The binder covers a mixed surface on the UPF0145 protein DI628_01160, from Pseudomonadota: an acidic helix, neighbouring strands, and a stretch rich in phenylalanine. Every structure and outcome here is computed, and nothing has been measured.

Target sequence: MLMITTNSVEGYRIRKYGPLVASEVVMGTNLFRDFFAKVRDVVGGRSGAFQEALKDARELVLQEMQEQAVAEGCNAVIGIDLDYGEISGGDKTMLLVAAQGTAVFIEPM

Starting nanobody (VHH): EVQLVESGGGLVQAGESLRLSCAASGSTSGIEVRGWYRQPPGKQREGVAAITSSGSTEYAESVKGRFAISKANAKNTVYLQMNSLRPEDTAVYYCKVIRQAVSYWGQGTQVTVSS

Backbone model:
């Protein structure tokens, strides 16, 4: 399914406007354990794993939005806005990955 | 990219105090935790103290009660107040931050404690 940040697709027309579709994921971290871990590893270990977790969260958010669009009889999501946020609580920081867009049905002009 | 610049190292006598500073610049939004490591002569780097964005602190057992970490958010600066210094505190002290799961390190500043 086409998932884009623009409000239109060149060469296509919007035949039908569906609803707003949205999803979010919250991730936690253990900041003191992370800080005091050995960091002289050649690969920089934890940073790669956290980046993969962010990528996985983004992919999950987009897939959930796609599933919402399909359920509404749509074939694309336009105007996608992707947001990253931080939520602090105690000794933990939580990261929010959220996205929203408009489900549409598009067809070639 | 986060750049870290340490200052305040030097030569002191046992029992004296020293205050280290580390200024962060560049992409500093989203720093989760800041703090200090040290590398004693001939040894591996070891964590010394950390402070979270919420202000919670944690210390290595060997420095508890003698060292105090603090921060000045408006200046993007973290401090390490080192009191009652001992010869075994002699090390290169490194500033470390974690931003978006990536660790960033300063160049290090030498602290030497003579008896």
């Amino acid at each position: 399914m086409l998932m884009i940040t623009t409000n239109s697709v060149e060469g296509y027309r919007i035949r039908k406007y569906g609803p707003l579709v949205a999803s979010e994921v919250v991730m936690g971290t253990n900041l003191f354990r992370d800080f005091f871990a050995k960091v002289r590893d050649v690969v920089g270990g934890r940073s790669g794993a956290f980046q993969e977790a962010l990528k996985d969260a983004r992919e999950l958010v987009l897939q959930e939005m796609q599933e919402q669009a399909v359920a509404e009889g749509c074939n694309a999501v336009i105007g996608i806005d992707l947001d990253y946020g931080e939520i602090s609580g105690g000794d933990k920081t939580m990261l929010l990955v959220a996205a929203q867009g408009t489900a549409v049905f598009i067809e070639p002009m | 990219e986060v750049q870290l610049v340490e200052s305040g190292g030097g030569l002191v006598q046992a029992g004296e105090s020293l205050r280290l500073s580390c200024a962060a610049s560049g992409s500093t939004s989203g720093i989760e935790v800041r703090g200090w490591y040290r590398q004693p002569p001939g040894k591996q780097r070891e964590g010394v103290a950390a402070i979270t964005s919420s202000g919670s602190t944690e210390y290595a057992e060997s420095v508890k009660g003698r060292f105090a970490i603090s921060k000045a958010n408006a200046k993007n600066t973290v401090y390490l107040q080192m009191n009652s210094l001992r010869p075994e505190d002699t090390a290169v002290y490194y500033c470390k931050v974690i931003r978006q799961a990536v660790s960033y390190w300063g160049q290090g500043t030498q602290v030497t404690v003579s008896s």

Residues are numbered sequentially along each chain, not by an antibody scheme. Each round mutates the parent, the best design so far.

## Round 1: positions 31, 53 and 101

I31W+S53F+A101D adds aromatic rings to the binder's CDR1 and CDR2 loops and an acid to CDR3. The starting design has no reliable pose, so the old contacts are unknown. Is the variant likely to improve, impair or maintain binding?

Result: Likely to improve it, and all three mutations are carried forward. Binder F53 rests against the target's helix at E59, L60 and Q63, while its backbone hydrogen-bonds to D56. Binder D101 pairs its backbone with target V26, forms a salt bridge with K92 and lies against M94, though it sits near the like-charged D34. Binder W31 only grazes target L60. Anchoring both helix and strands may settle the pose, but no single mutation can take the credit.

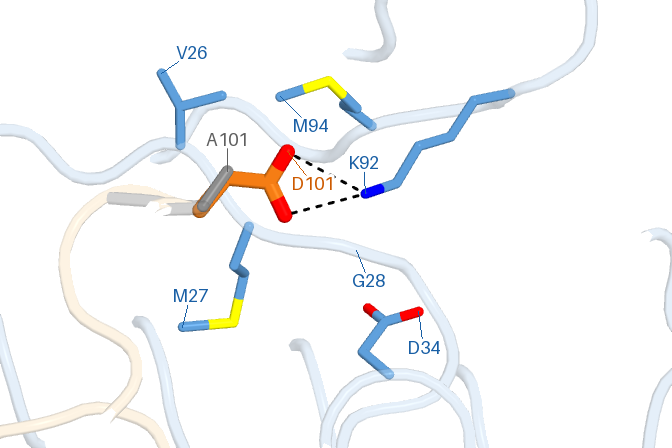
A101D near target V26, D34, K92 and M94, with the old binder laid onto the new pose; old side chains are gray, new ones orange and target residues blue. Each close-up shows one of several predicted models, with close polar atoms joined by dashes; only those that persist from model to model count as bonds in the text.

## Round 2: position 29

S29N enlarges a CDR1 serine that brushes target E64 and E67. Is this variant predicted to improve on the parent?

Result: No, a step backward. The model no longer places the binder with confidence, a loss that such light contacts do not explain.

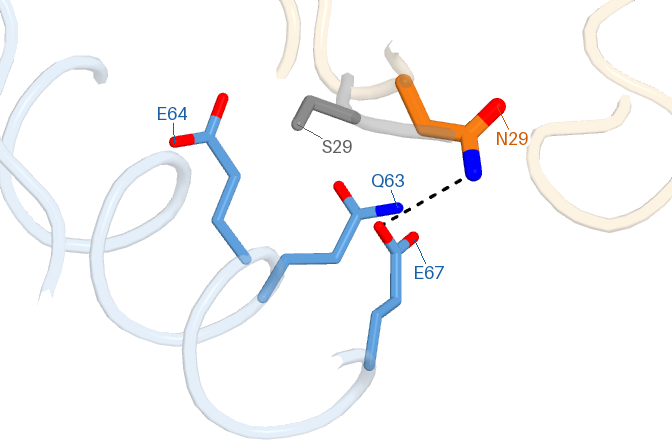
S29N beside target Q63, E64 and E67.

## Round 3: positions 28, 50 and 54

In the parent, T28 skims target E67, A50 nestles against target F32, F35 and F36, and S54 hydrogen-bonds to target D56. In predicted binding, is T28H+A50W+S54H an improvement or a regression?

Result: A large regression, with no dependable pose. Tryptophan may not fit where a methyl group meets the phenylalanines, although either histidine could also contribute.

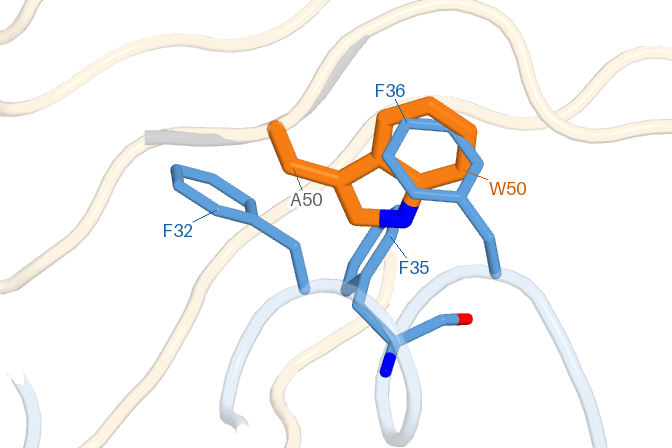
A50W, laid onto the parent's pose, with target F32, F35 and F36.

## Round 4: positions 31, 35 and 57

W31E+G35L+T57V replaces binder residues that lightly touch target L60, F35 and F32, respectively. Up, down or flat: where does predicted binding go?

Result: Far down, and the pose becomes uncertain. A charge beside the target's leucine could be unwelcome, as could bulk at the binder's glycine, but the effects cannot be separated.

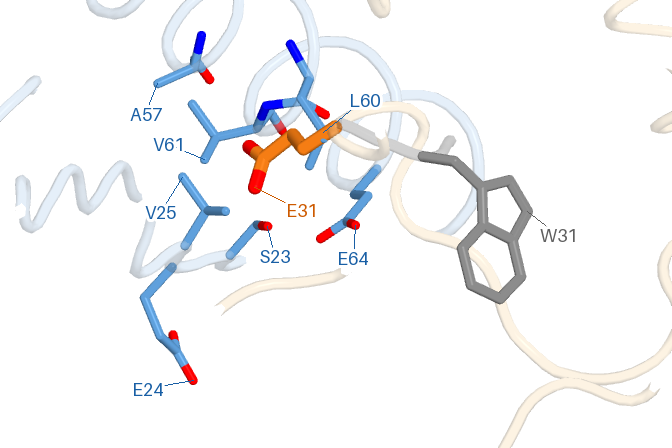
W31E, laid onto the parent's pose, near target V25, A57, L60 and E64.

## Round 5: positions 30, 35 and 54

Binder G30 grazes target L60 and E64, binder G35 grazes target F35, and binder S54 bonds to target D56. Would you expect G30P+G35Q+S54G to improve, impair or maintain binding?

Result: It is predicted to impair binding severely, and no clear pose emerges. Proline restricts the CDR1 backbone, glutamine needs more room than glycine, and G54 has no hydroxyl for the target's aspartate. Any of these might matter.

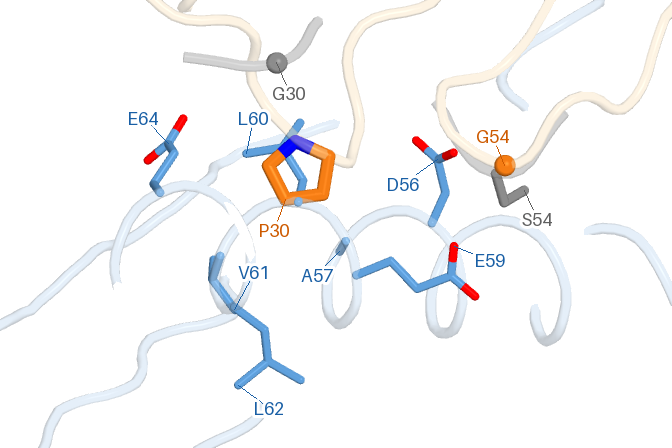
S54G and G30P, laid onto the parent's pose, along target D56, E59, L60 and E64.

## Round 6: position 53

F53R puts a positive charge in place of the CDR2 ring lying on target E59, L60 and Q63. Is it predicted to do better than the parent?

Result: No, it does worse, without a trustworthy pose. Arginine might seem a match for an acidic helix, but this spot probably favors a flat, nonpolar face over the leucine and the neighbouring side chains' carbon atoms.

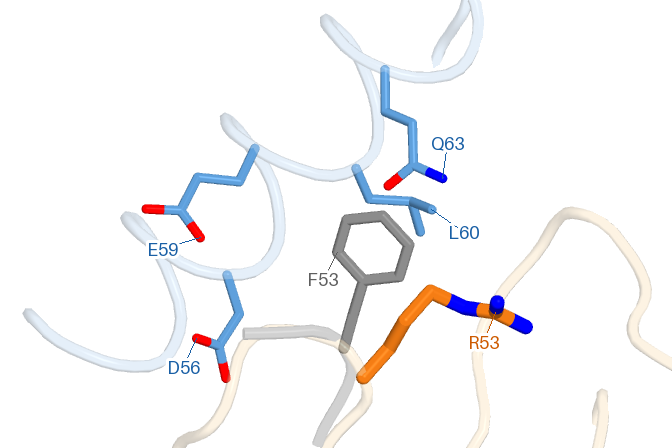
F53R with target D56, E59, L60 and Q63.

## Round 7: positions 35, 54 and 99

G35P+S54I+R99T alters the binder's glycine near target F35, its serine bonded to target D56, and a CDR3 arginine just reaching target E64. Does the prediction show an improvement or a regression?

Result: A steep regression, leaving the binder without a settled position. Isoleucine's side chain cannot hydrogen-bond to the aspartate, and proline may distort the binder's fold. Every replacement of binder G35 has fared badly, but always alongside other mutations.

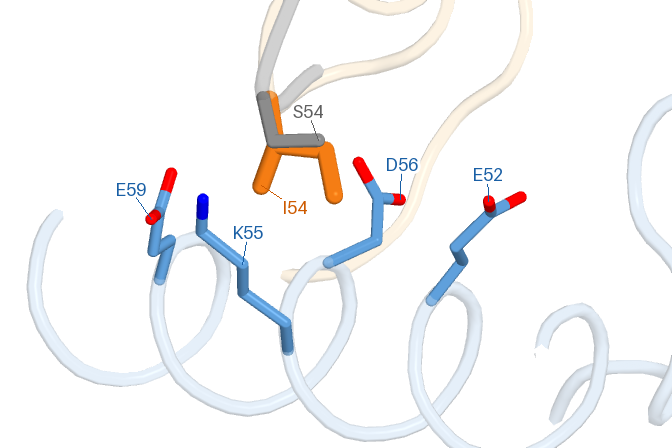
S54I, laid onto the parent's pose, near target E52, K55, D56 and E59.

## Round 8: positions 56 and 57

In CDR2, S56 leans on target F32 and T57 makes glancing contact with it. Does S56P+T57D send predicted binding up, down or leave it flat?

Result: Down, with no convincing pose. Stiffening the loop, or placing an acid beside a nonpolar ring, may disturb the fit.

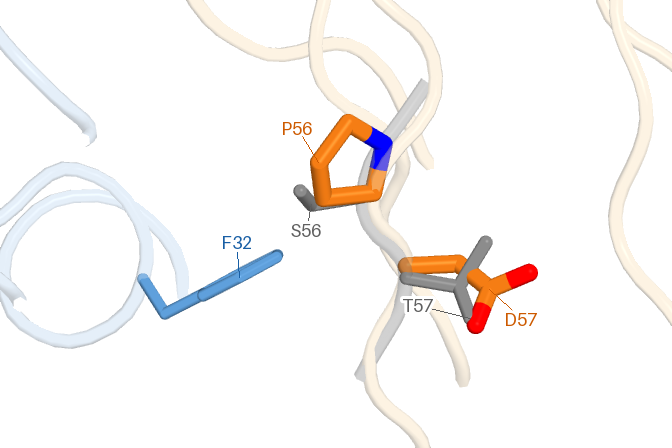
S56P and T57D, laid onto the parent's pose, beside target F32.

## Round 9: positions 34, 54 and 99

Binder R34 and R99 make slight contact with target F35 and E64, respectively, while binder S54 bonds to target D56. Is R34Y+S54G+R99P likely to improve, impair or maintain binding?

Result: Likely to impair it, and the placement is again unreliable. Losing the serine hydroxyl is a plausible cause, but so is removing positive charges that face a largely acidic surface.

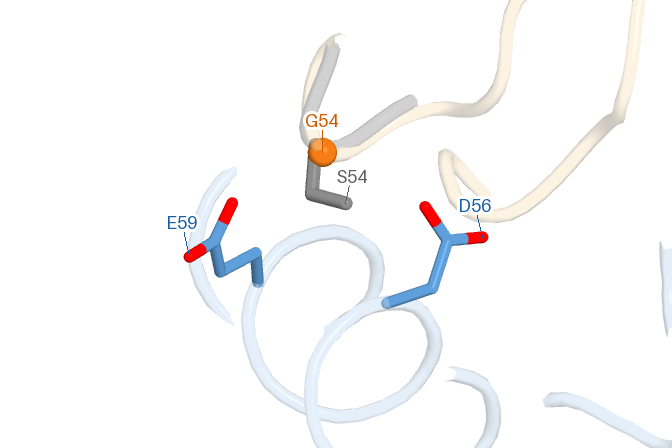
S54G, laid onto the parent's pose, with target D56 and E59.

## Round 10: position 32

E32L removes the charge from a CDR1 residue lying against target V25, M27 and L60. Is the variant a predicted improvement on the parent?

Result: Yes, an improvement, and it becomes the parent. Binder L32 sits among target V25, M27, L31 and A57. This nonpolar patch probably suits leucine better than a carboxylate, which is costly to take out of water.

The interface also shifts. Binder R99 gains a hydrogen bond to the backbone of target E24, Q100 settles against target V26, and Y37 moves its hydrogen bond from the backbone of target F35 to that of D34. Binder S56 leaves target F32, and K96 loses its bond to target F35.

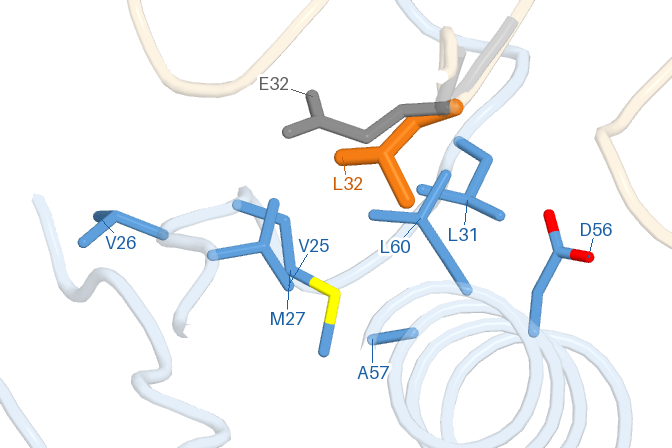
E32L among target V25, M27, L31, A57 and L60.

## Round 11: positions 28 and 100

T28S+Q100N trims two binder side chains. T28 has only a marginal contact, with target E67, while Q100 lies on target V25 and V26 and hydrogen-bonds to the backbone of E24. For predicted binding, is this an improvement or a regression?

Result: An improvement, and both mutations are kept. Binder S28 has no lasting contact. N100 stays on target V25 and now bonds to the backbone of V26. Binder D101 regains contacts with target K92 and M94 that had lapsed, and L32 reaches target D56. The shorter amide may seat CDR3 better along the strand, though it is not tested alone.

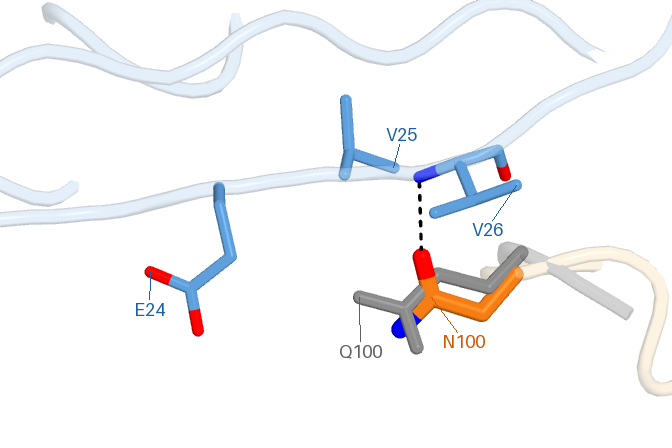
Q100N beside target E24, V25 and V26.

## Round 12: positions 28, 32 and 52

Binder S28 is clear of the target, and L32 contacts target M27, L31, D56, A57 and L60. Binder T52 rests on target L31 and F32 and hydrogen-bonds to D56. With S28T+L32E+T52S, is predicted binding up, down or flat?

Result: Sharply down. Binder T28 makes no stable contact, and E32 lies against only target V25 and M27. Binder S52 keeps the hydrogen bond but loses threonine's nonpolar contacts. Reversing round 10 probably accounts for part of the drop, and the missing methyl group may add to it.

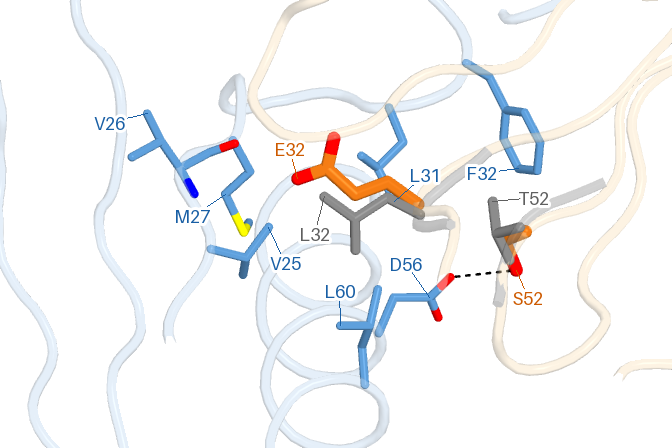
L32E and T52S with target V25, M27, L31, F32, D56 and L60.

## Round 13: position 98

I98Q makes a CDR3 residue polar where it presses against target D34 and F35. Should that be expected to improve, impair or maintain binding?

Result: It likely impairs binding. Binder Q98 touches the same residues, but F53 loses its backbone bond to target D56, N100 leaves target V25, and Y37 switches back to target F35. Despite new CDR2 contacts with target F32 and F36, an amide seems a poorer partner than isoleucine for the ring of target F35.

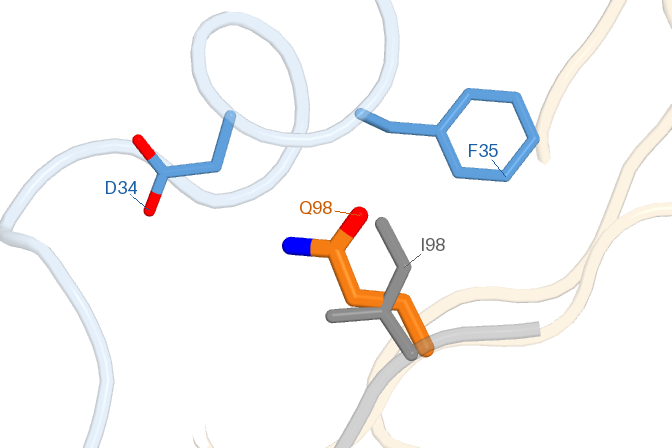
I98Q against target D34 and F35.

## Round 14: positions 53, 100 and 101

F53R+N100L+D101M replaces the binder's ring on target E59, L60 and Q63, its amide along target V25 and V26, and its acid beside target K92 and M94. Is the variant predicted to surpass the parent?

Result: No, it falls far behind and has no credible pose. F53R was already unfavorable alone. In addition, leucine's side chain cannot hydrogen-bond and methionine cannot form a salt bridge, which may loosen CDR3.

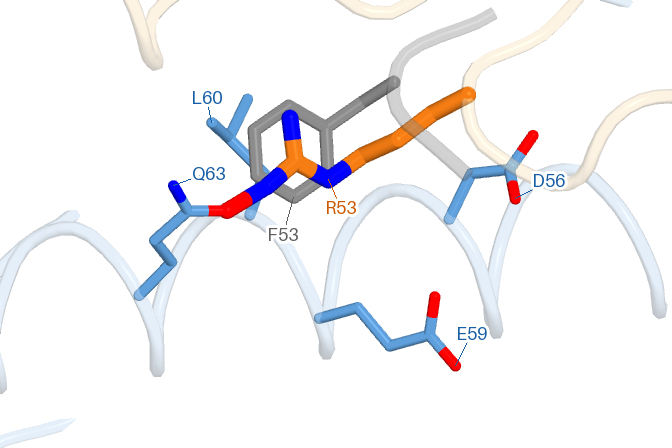
F53R beside target D56, E59, L60 and Q63.

## Round 15: positions 54 and 99

Binder S54 bonds to target D56 through both backbone and side chain. Binder R99 bonds to the backbone of target E24 and now forms a salt bridge with E64. Is S54K+R99L a predicted improvement or regression?

Result: A major regression. Binder K54 keeps the backbone bond and lies against target D56, but forms no salt bridge to replace the hydroxyl's bond. Binder L99 has no persistent contact, and F53 loses its bond to target D56. The lost polar links probably share the blame.

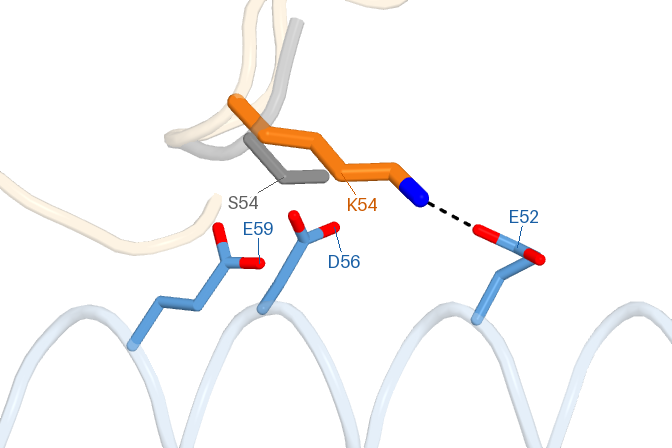
S54K near target E52, D56 and E59.

## Round 16: positions 28, 32 and 53

S28T+L32T+F53H changes a binder serine with no steady contact, the leucine spanning target M27, L31, D56, A57 and L60, and the ring on target E59, L60 and Q63. Up, down or flat for predicted binding?

Result: Down by a wide margin. Binder T28 remains unengaged, and T32 reaches only target M27. Binder H53 stays on target E59 and L60 and hydrogen-bonds to Q63, but the backbone bond to D56 goes, as do binder R99's links to target E24 and E64. Smaller, more polar side chains probably cover these patches less well.

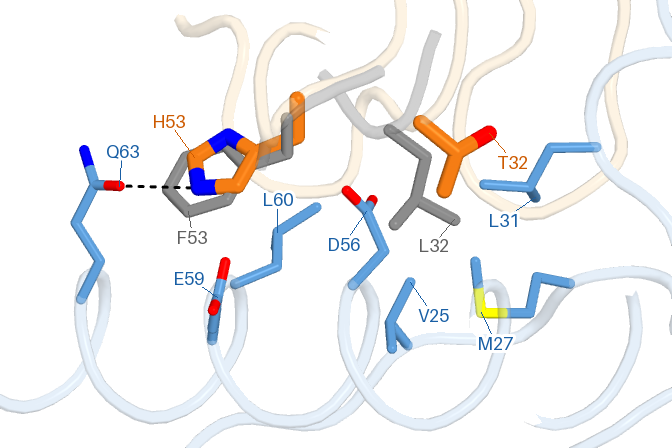
L32T and F53H with target M27, L31, D56, E59, L60 and Q63.

## What this target wants

The best design comes from round 11 and carries T28S+I31W+E32L+S53F+Q100N+A101D. It is predicted to bind far better than the start, with moderate confidence in the modelled interface.

Final sequence: EVQLVESGGGLVQAGESLRLSCAASGSSSGWLVRGWYRQPPGKQREGVAAITFSGSTEYAESVKGRFAISKANAKNTVYLQMNSLRPEDTAVYYCKVIRNDVSYWGQGTQVTVSS

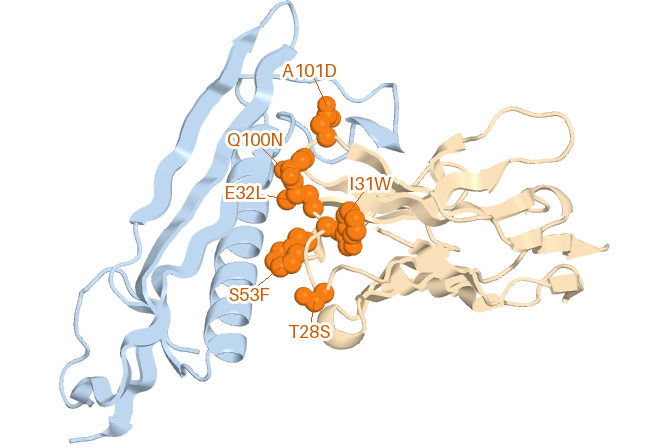
The final complex, with the target pale blue, the binder pale orange and side chains that differ from the start as orange spheres.

The predictions favor nonpolar side chains at three binder positions, each supported by a single mutation: leucine at 32 between target M27, L31 and A57, phenylalanine at 53 over target L60, and isoleucine at 98 against target F35. Binder V33, Y37, A50, E58 and K96 add to the cover over the target's phenylalanines.

Polar partners appear useful around these contacts, though the evidence comes from combined mutations. Binder T52 and S54 offer small hydroxyl side chains to target D56. In CDR3, R99 and D101 supply opposite charges to target E64 and K92, and N100 offers a short amide to the backbone of target V26.

The predictions argue against polar or charged replacements at binder positions 32, 53 and 98, and against asparagine at 29. More tentatively, they discourage bulk at 35 and 50, prolines in the binding loops, and replacing S54 or R99.